The starting design is a 74-residue helical minibinder that lays its first and third helices against a largely helical target, a bacterial DUF1844 domain-containing protein. No binding has been measured for this account: every structure and every effect is a computed prediction.

Target sequence: MQSYALSAAECTLLHQAAGMAGDRLSRHENDAGVRVMETLIAQLETQPAKVRLSELQREVLGKMLMNISYDLLQADEDGQSALAETLAERLFEDEQGETE

Starting design: MKKREIELLKKMLKLFEREAKKKNNPELMEALEYARAYLNALEKAVDDGDDDPFDDEEIEELIDILFEIMFEID

The predicted pose of the binder on its target:
């Protein structure tokens, strides 16, 4: 488990990523994964300053954030695209947790 | 297709390849090699001045395949 400090914008992006991840996990018939994402979605709706993510959650959410970044870039939302990209990179780095 | 979109897709592929190496899954590595070759061909076509060498549906399908492959490990 790693702890991550989130801005409001990052929380919104991660909430979107968790929803996308839940949808894909449902299509793969991974009910446990769906429940994990539903719990995370509920946590993110409180707009927490920090969130704790497992290595598996980081991998799945990082992939969704990269997809979100691509969609945002196609929509000419360059600032939000860069934010999603940066957040995804934070989640893919095994040595990075919020310890600042 | 914008050059920045290609750069983002290249970054996605690099990160996914790194994660696939950690899992040591040869089927996943083979699928990612196919995606790499496709992306390289797309980049070359855009660099050669081809305005829209593949339609958006083909690119979105590639992205969906990449994400579906990664979820099959789970």
């Amino acid at each position: 488990m790693q702890s991550y400090a989130l801005s409001a914008a990052e929380c919104t992006l991660l909430h979107q990523a968790a929803g996308m991840a839940g949808d894909r996990l449902s299509r793969h018939e991974n009910d446990a994964g769906v429940r994990v994402m539903e719990t995370l979605i509920a946590q993110l709706e409180t707009q927490p300053a920090k969130v704790r993510l497992s290595e598996l959650q980081r991998e799945v959410l990082g992939k969704m954030l990269m997809n979100i970044s691509y969609d945002l870039l196609q929509a000419d939302e360059d600032g939000q695209s860069a934010l999603a990209e940066t957040l995804a990179e934070r989640l893919f780095e095994d040595e990075q947790g919020e310890t600042e | 297709m914008k050059k920045r979109e290609i750069e983002l897709l290249k970054k996605m592929l690099k990160l996914f390849e790194r994660e696939a190496k950690k899992k040591n899954n040869p089927e996943l590595m083979e699928a990612l090699e196919y995606a790499r070759a496709y992306l390289n061909a797309l980049e070359k076509a855009v660099d050669d001045g081809d305005d829209d060498p593949f339609d958006d549906e083909e690119i979105e399908e590639l992205i969906d395949i990449l994400f579906e492959i990664m979820f099959e490990i789970d």

On the binder's first helix, Leu8, Leu9, Met12 and Leu15 cover a surface formed by the target's Met66, Tyr70, Leu73 and Phe92, while binder Lys11 pairs with target Glu85 and Glu89. On the third helix, Phe67 and Phe71 lie around the target's Met64, and binder Asp64 and Glu68 form salt bridges with target Arg24. Each mutant is built on the best design so far, called the baseline, and compared with it.

The Glu5Leu mutant should bind the target about as well as the baseline. Glutamate at this first-helix position rests against the target's Tyr70 and Leu73, and leucine does the same. The contact probably relies on the carbon portion of the side chain, which both residues supply. The starting design remains the baseline.

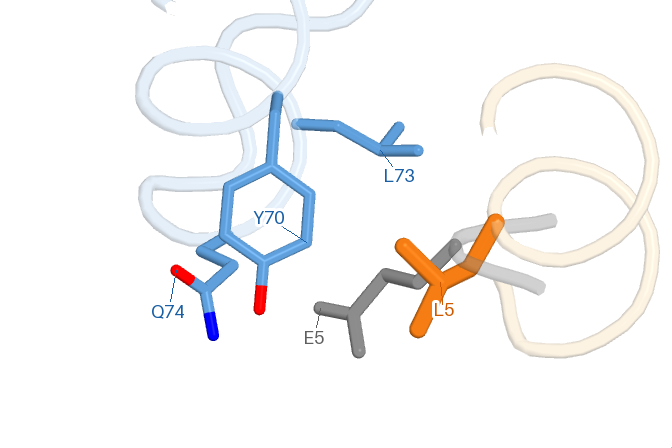
Glu5Leu beside target Tyr70, Leu73 and Gln74, with the old side chain gray, the new one orange and target residues blue. Throughout, dashed lines are the polar contacts of just the one model drawn; the text goes by what most predictions agree on, which may be fewer bonds.

With Met1Leu/Glu5Val, the complex is predicted to form about as readily as with the baseline. The binder's first residue trades target Tyr70 for Leu73, and Val5 keeps both of these neighbours. This end of the binder seems tolerant of different side chains, but neither mutation is kept.

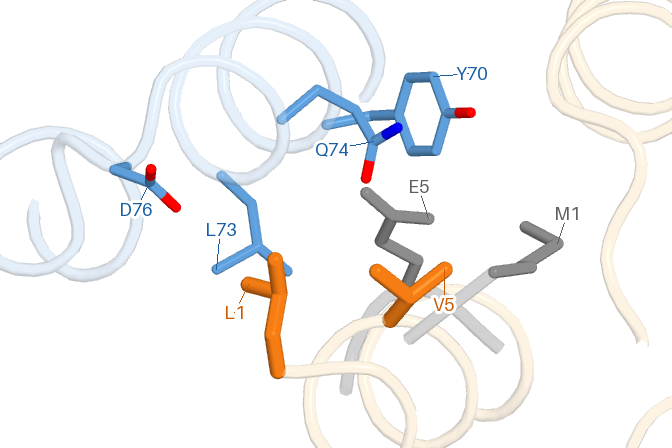
Met1Leu and Glu5Val with target Tyr70, Leu73, Gln74 and Asp76.

Against the target, Lys23Leu is predicted to perform worse than the baseline. Lys23, on the first helix, only grazes the target's Glu59, and the mutant cannot be placed on the target with any confidence. Losing a positive charge near an acidic residue may matter, but so faint a contact does not really explain the result. Lys23 stays.

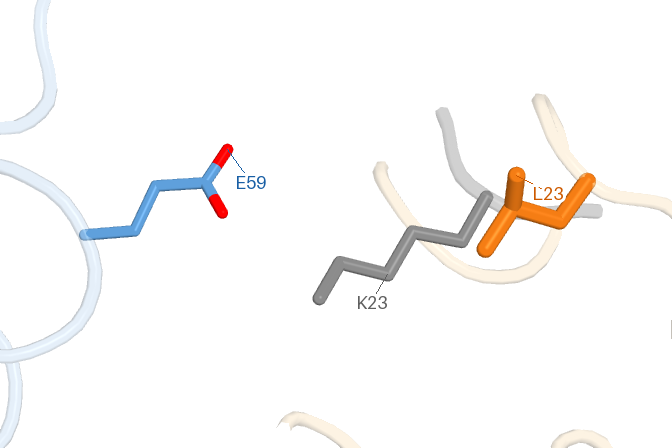
Lys23Leu near target Glu59.

Compared with the baseline, Glu60Gln comes out far better in the prediction. Glu60, on the third helix, holds a negative charge close to the target's Asp71. Glutamine is similar in size but neutral, and it only brushes target Tyr70, Asp71 and Gln74, so the gain most likely comes from relieving repulsion. Elsewhere, binder Lys22 gains salt bridges to target Glu55 and Glu59, and binder Glu19 settles against target Lys63. This mutant becomes the baseline.

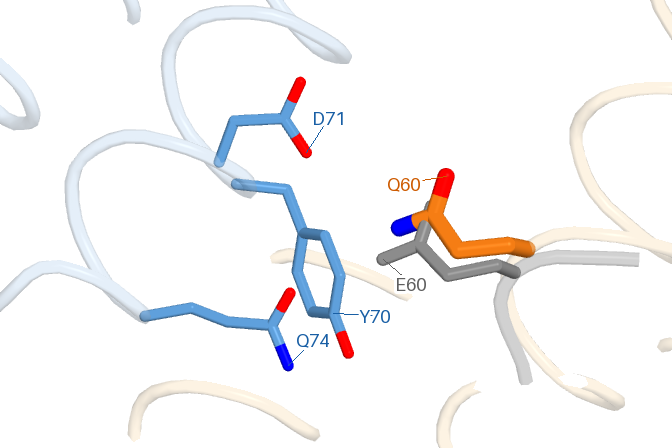
Glu60Gln with target Tyr70, Asp71 and Gln74.

The Glu19Thr/Met70Tyr mutant should bind more tightly than the baseline. On the first helix, Glu19 forms a salt bridge with target Lys63 but also sits near the like charge of target Glu59. Threonine hydrogen-bonds to Lys63 without that conflict. On the third helix, Met70 lies against the same lysine, and tyrosine extends the contact to target Val60. Binder Glu72 also picks up a hydrogen bond to target His28. Less repulsion and wider packing could each help, and their shares cannot be separated. Both mutations are carried forward.

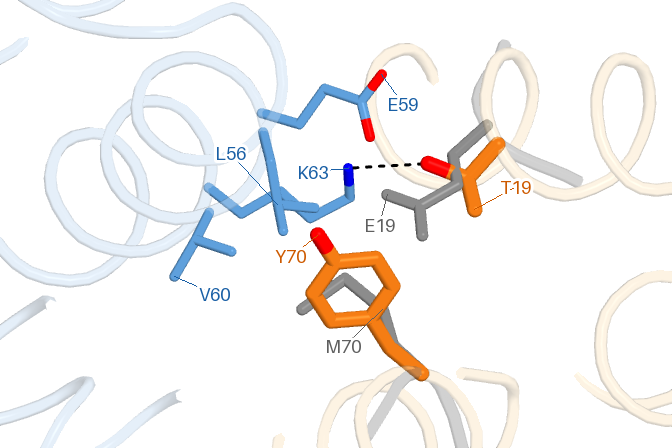
Glu19Thr and Met70Tyr with target Leu56, Glu59, Val60 and Lys63.

Upon Leu8His, the modelled complex forms far less readily than with the baseline. Leu8 nestles among the target's Ser69, Leu73 and Glu85. Histidine hydrogen-bonds to Ser69 and touches target Met66, Tyr70 and Leu73, but farther along the helix binder Lys11 loses target Met66 and binder Leu15 loses target Lys63. A flat, polar ring probably suits this mostly nonpolar site poorly, even with a hydrogen bond to offer. Leu8 is retained.

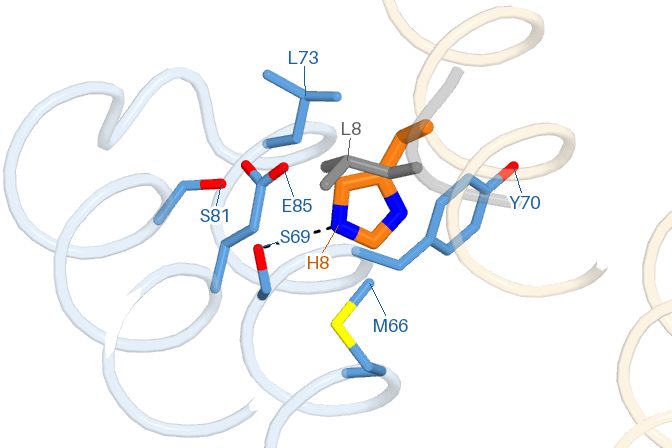
Leu8His among target Met66, Ser69, Tyr70, Leu73, Ser81 and Glu85.

Asp74Leu is expected to perform better against the target than the baseline. The aspartate, just past the third helix at the binder's C-terminus, hardly reaches the target's Asn30. Leucine instead lies against target Leu56 and Val60, plausibly covering a hydrophobic patch that a charged side chain cannot use. Binder Glu68 gains a salt bridge to target Arg27, binder Tyr70 a hydrogen bond to target Glu59, and binder Phe71 a contact with target Ala21, although binder Glu72 lets go of target His28. Leu74 joins the baseline.

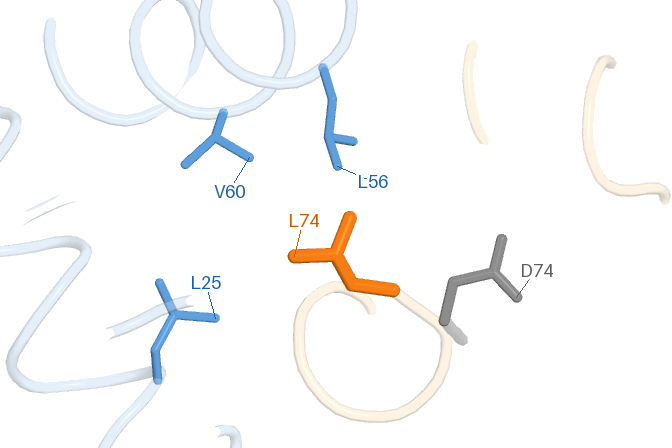
Asp74Leu with target Leu25, Leu56 and Val60.

Set beside the baseline, Phe71Arg is computed to be far worse. Phe71, on the third helix, fills a pocket lined by the target's Ala21, Arg24, Leu25, His28, Val60 and Met64. Arginine finds no lasting partner, the binder moves on the target, and the hydrogen bond from binder Thr19 to target Lys63 disappears. The phenyl ring appears to be an anchor, and a positive charge is a poor substitute in a greasy pocket that already has an arginine at its edge. The mutation is dropped.

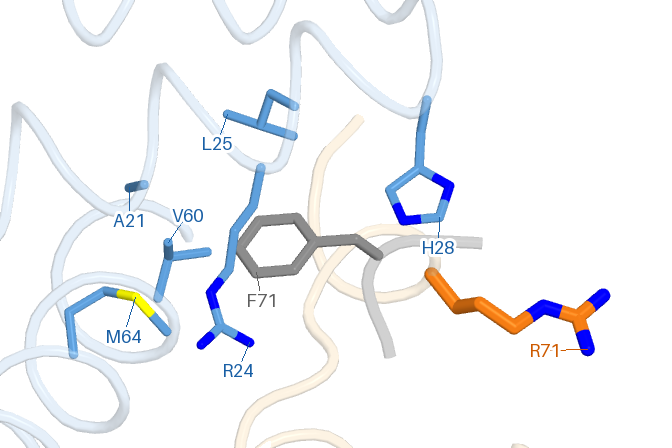
Phe71Arg with target Ala21, Arg24, Leu25, His28, Val60 and Met64.

The Leu9Gln mutant should bind less tightly than the baseline. Both side chains at this first-helix position touch the target's Tyr70, but in the mutant the binder's Ile59 and Ile63 lose their hold on that ring, while binder Gln60 moves against it. Leu9 seems to complete a hydrophobic cluster around the tyrosine, which a polar amide loosens. The leucine stays.

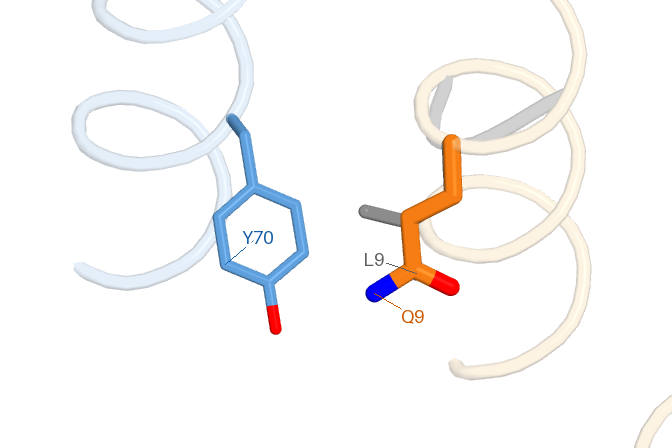
Leu9Gln beside target Tyr70.

With Leu15Ile, the complex is expected to form about as readily as with the baseline. Isoleucine keeps the leucine's contacts with target Lys63, Met66 and Phe92, suggesting that this first-helix site accepts either branching pattern. Binder Leu8 gains a contact with target Met66 and binder Lys22 loses its salt bridge to target Glu55, with no clear net effect. The baseline is unchanged.

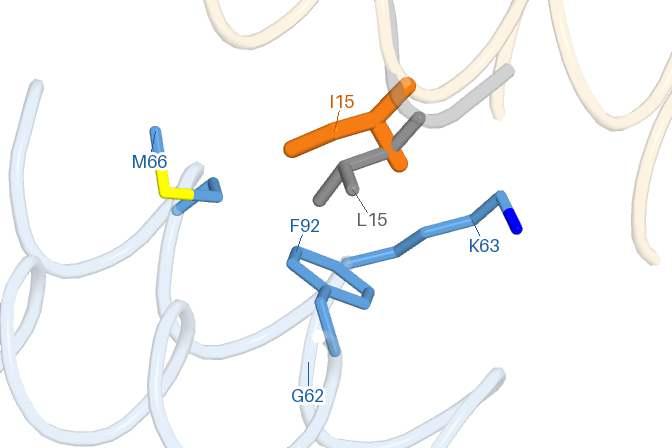
Leu15Ile with target Gly62, Lys63, Met66 and Phe92.

In the prediction, Glu68Asp performs on par with the baseline. Glu68, on the third helix, forms salt bridges with the target's Arg24 and Arg27 and a hydrogen bond with its His28. The shorter aspartate only skims Arg24 and His28. Those specific bonds therefore look dispensable, perhaps because a small acidic residue still complements the basic patch from a distance. Glu68 is kept.

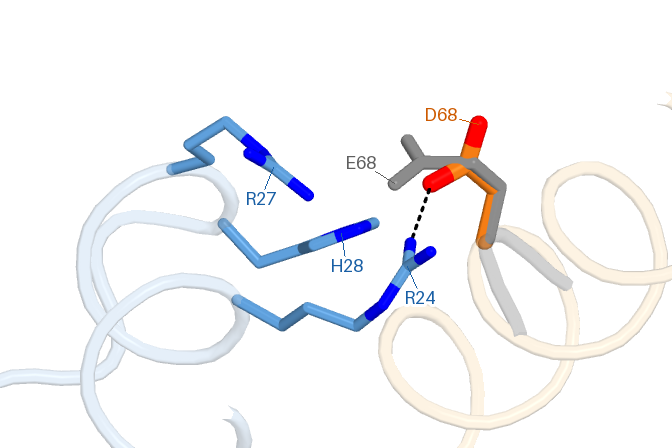
Glu68Asp with target Arg24, Arg27 and His28.

Relative to the baseline, Pro26Lys is predicted to be roughly equivalent. The position lies on the binder's second helix, and neither residue makes a persistent contact with the target, which fits the neutral result. The hydrogen bond from binder Tyr70 to target Glu59 is lost at no evident cost. The mutation is not adopted.

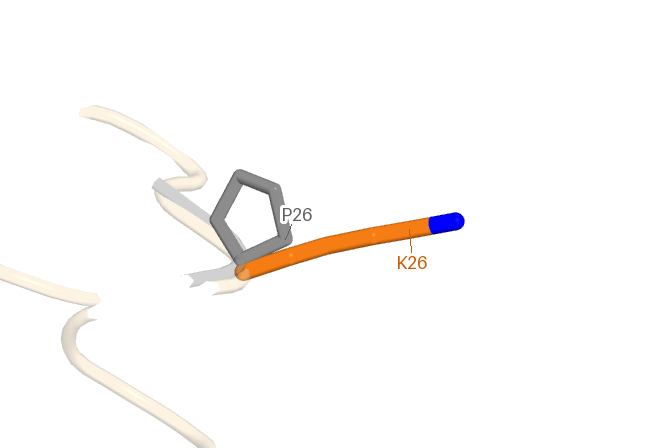
Pro26Lys, with no target residue close enough to be drawn.

The Leu74Tyr mutant should bind less tightly than the baseline. Tyrosine keeps the C-terminal contacts with target Leu56 and Val60 and adds target Leu25, but binder Glu68 loses its salt bridge to target Arg27. Touching more of the target need not mean fitting it better: the rigid ring and its hydroxyl may suit this aliphatic patch less well than a compact leucine does. Leu74 remains.

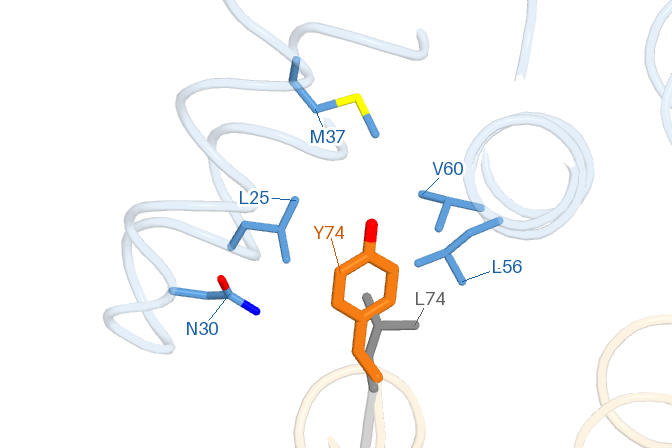
Leu74Tyr with target Leu25, Asn30, Met37, Leu56 and Val60.

Upon Glu68Tyr, the complex is predicted to form far less readily than with the baseline. The glutamate's bonds to target Arg24, Arg27 and His28 vanish, and tyrosine establishes nothing stable in their place. The binder is repositioned, with its Met12, Leu15 and Ile59 parting from target Asn67, Lys63 and Tyr70, respectively. Since aspartate is tolerated here without those bonds, the likelier cause is the bulky ring, the loss of negative charge, or both. The mutation is discarded.

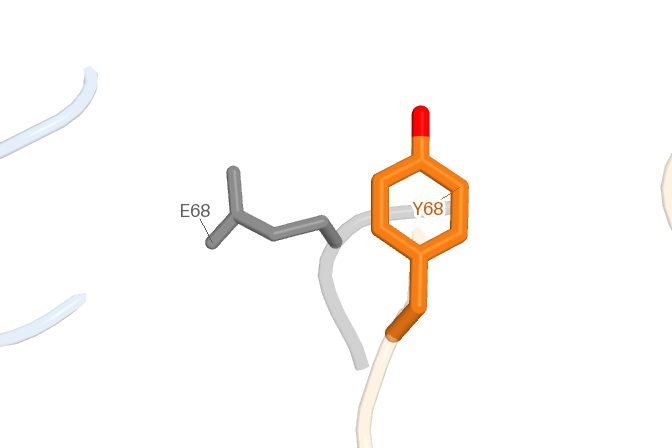
Glu68Tyr, with the old binder laid onto the new pose and no target residue close enough to be drawn.

Against the target, Leu8His/Ile73Phe is computed to perform worse than the baseline. His8 again hydrogen-bonds to target Ser69 and keeps the leucine's neighbours, while binder Lys22 loses its salt bridge to target Glu59. Position 73, on the third helix, stays clear of the target with either side chain. Given the earlier Leu8His result, histidine is the probable cause. The drop is smaller here, but the baseline also differs, so Phe73 cannot be credited. Neither mutation is kept.

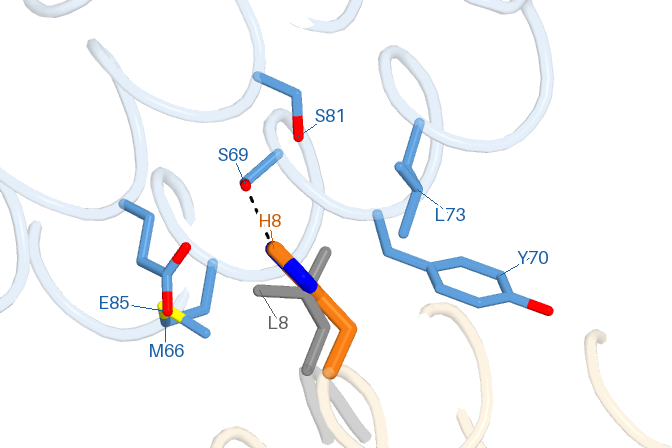
Leu8His with target Met66, Ser69, Tyr70, Leu73, Ser81 and Glu85.

Next to the baseline, Met12Ile/Leu15Ile comes out about equal in the prediction. Met12 touches the target's Met66 and Asn67, whereas the shorter isoleucine keeps only Met66. Ile15 again preserves its contacts with target Lys63, Met66 and Phe92, and binder Gln60 gains a hydrogen bond to target Asp71. Hydrophobic cover of Met66 appears to matter more than exact side-chain shape. The baseline stands.

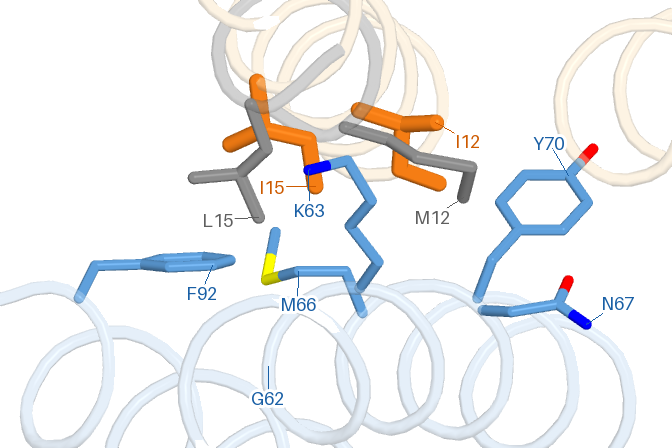
Met12Ile and Leu15Ile with target Gly62, Lys63, Met66, Asn67, Tyr70 and Phe92.

The best design overall is Glu19Thr/Glu60Gln/Met70Tyr/Asp74Leu. It is predicted to be far better than the starting design, and its interface is modelled with confidence.

Final design: MKKREIELLKKMLKLFERTAKKKNNPELMEALEYARAYLNALEKAVDDGDDDPFDDEEIQELIDILFEIYFEIL

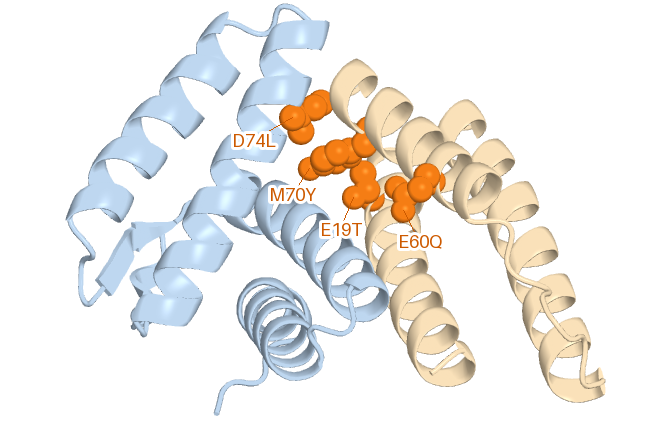
The whole final complex, with the target pale blue, the binder pale orange and the side chains that differ from the start as orange spheres.

For this target, the predictions favor hydrophobic anchors on both contacting helices. Binder position 71 is well served by phenylalanine in the pocket around target Leu25, Val60 and Met64, with leucine at 74 covering target Leu56 and Val60. Phe67 lies alongside, though it is untested. On the first helix, leucines at 8 and 9 suit the surface around target Tyr70 and Leu73. Positions 12 and 15 accept isoleucine over target Met66, and position 5 is permissive.

Around these anchors, the predictions favor charges that agree with the target's own: neutral glutamine at binder position 60 near target Asp71, glutamate or aspartate at 68 facing target Arg24, and lysine retained at 23. Binder Thr19 and Tyr70, around target Lys63, are supported only as a pair. They disfavor an acid at 60 or 74, histidine at 8, glutamine at 9, arginine at 71, leucine at 23, and tyrosine in place of Glu68 or Leu74.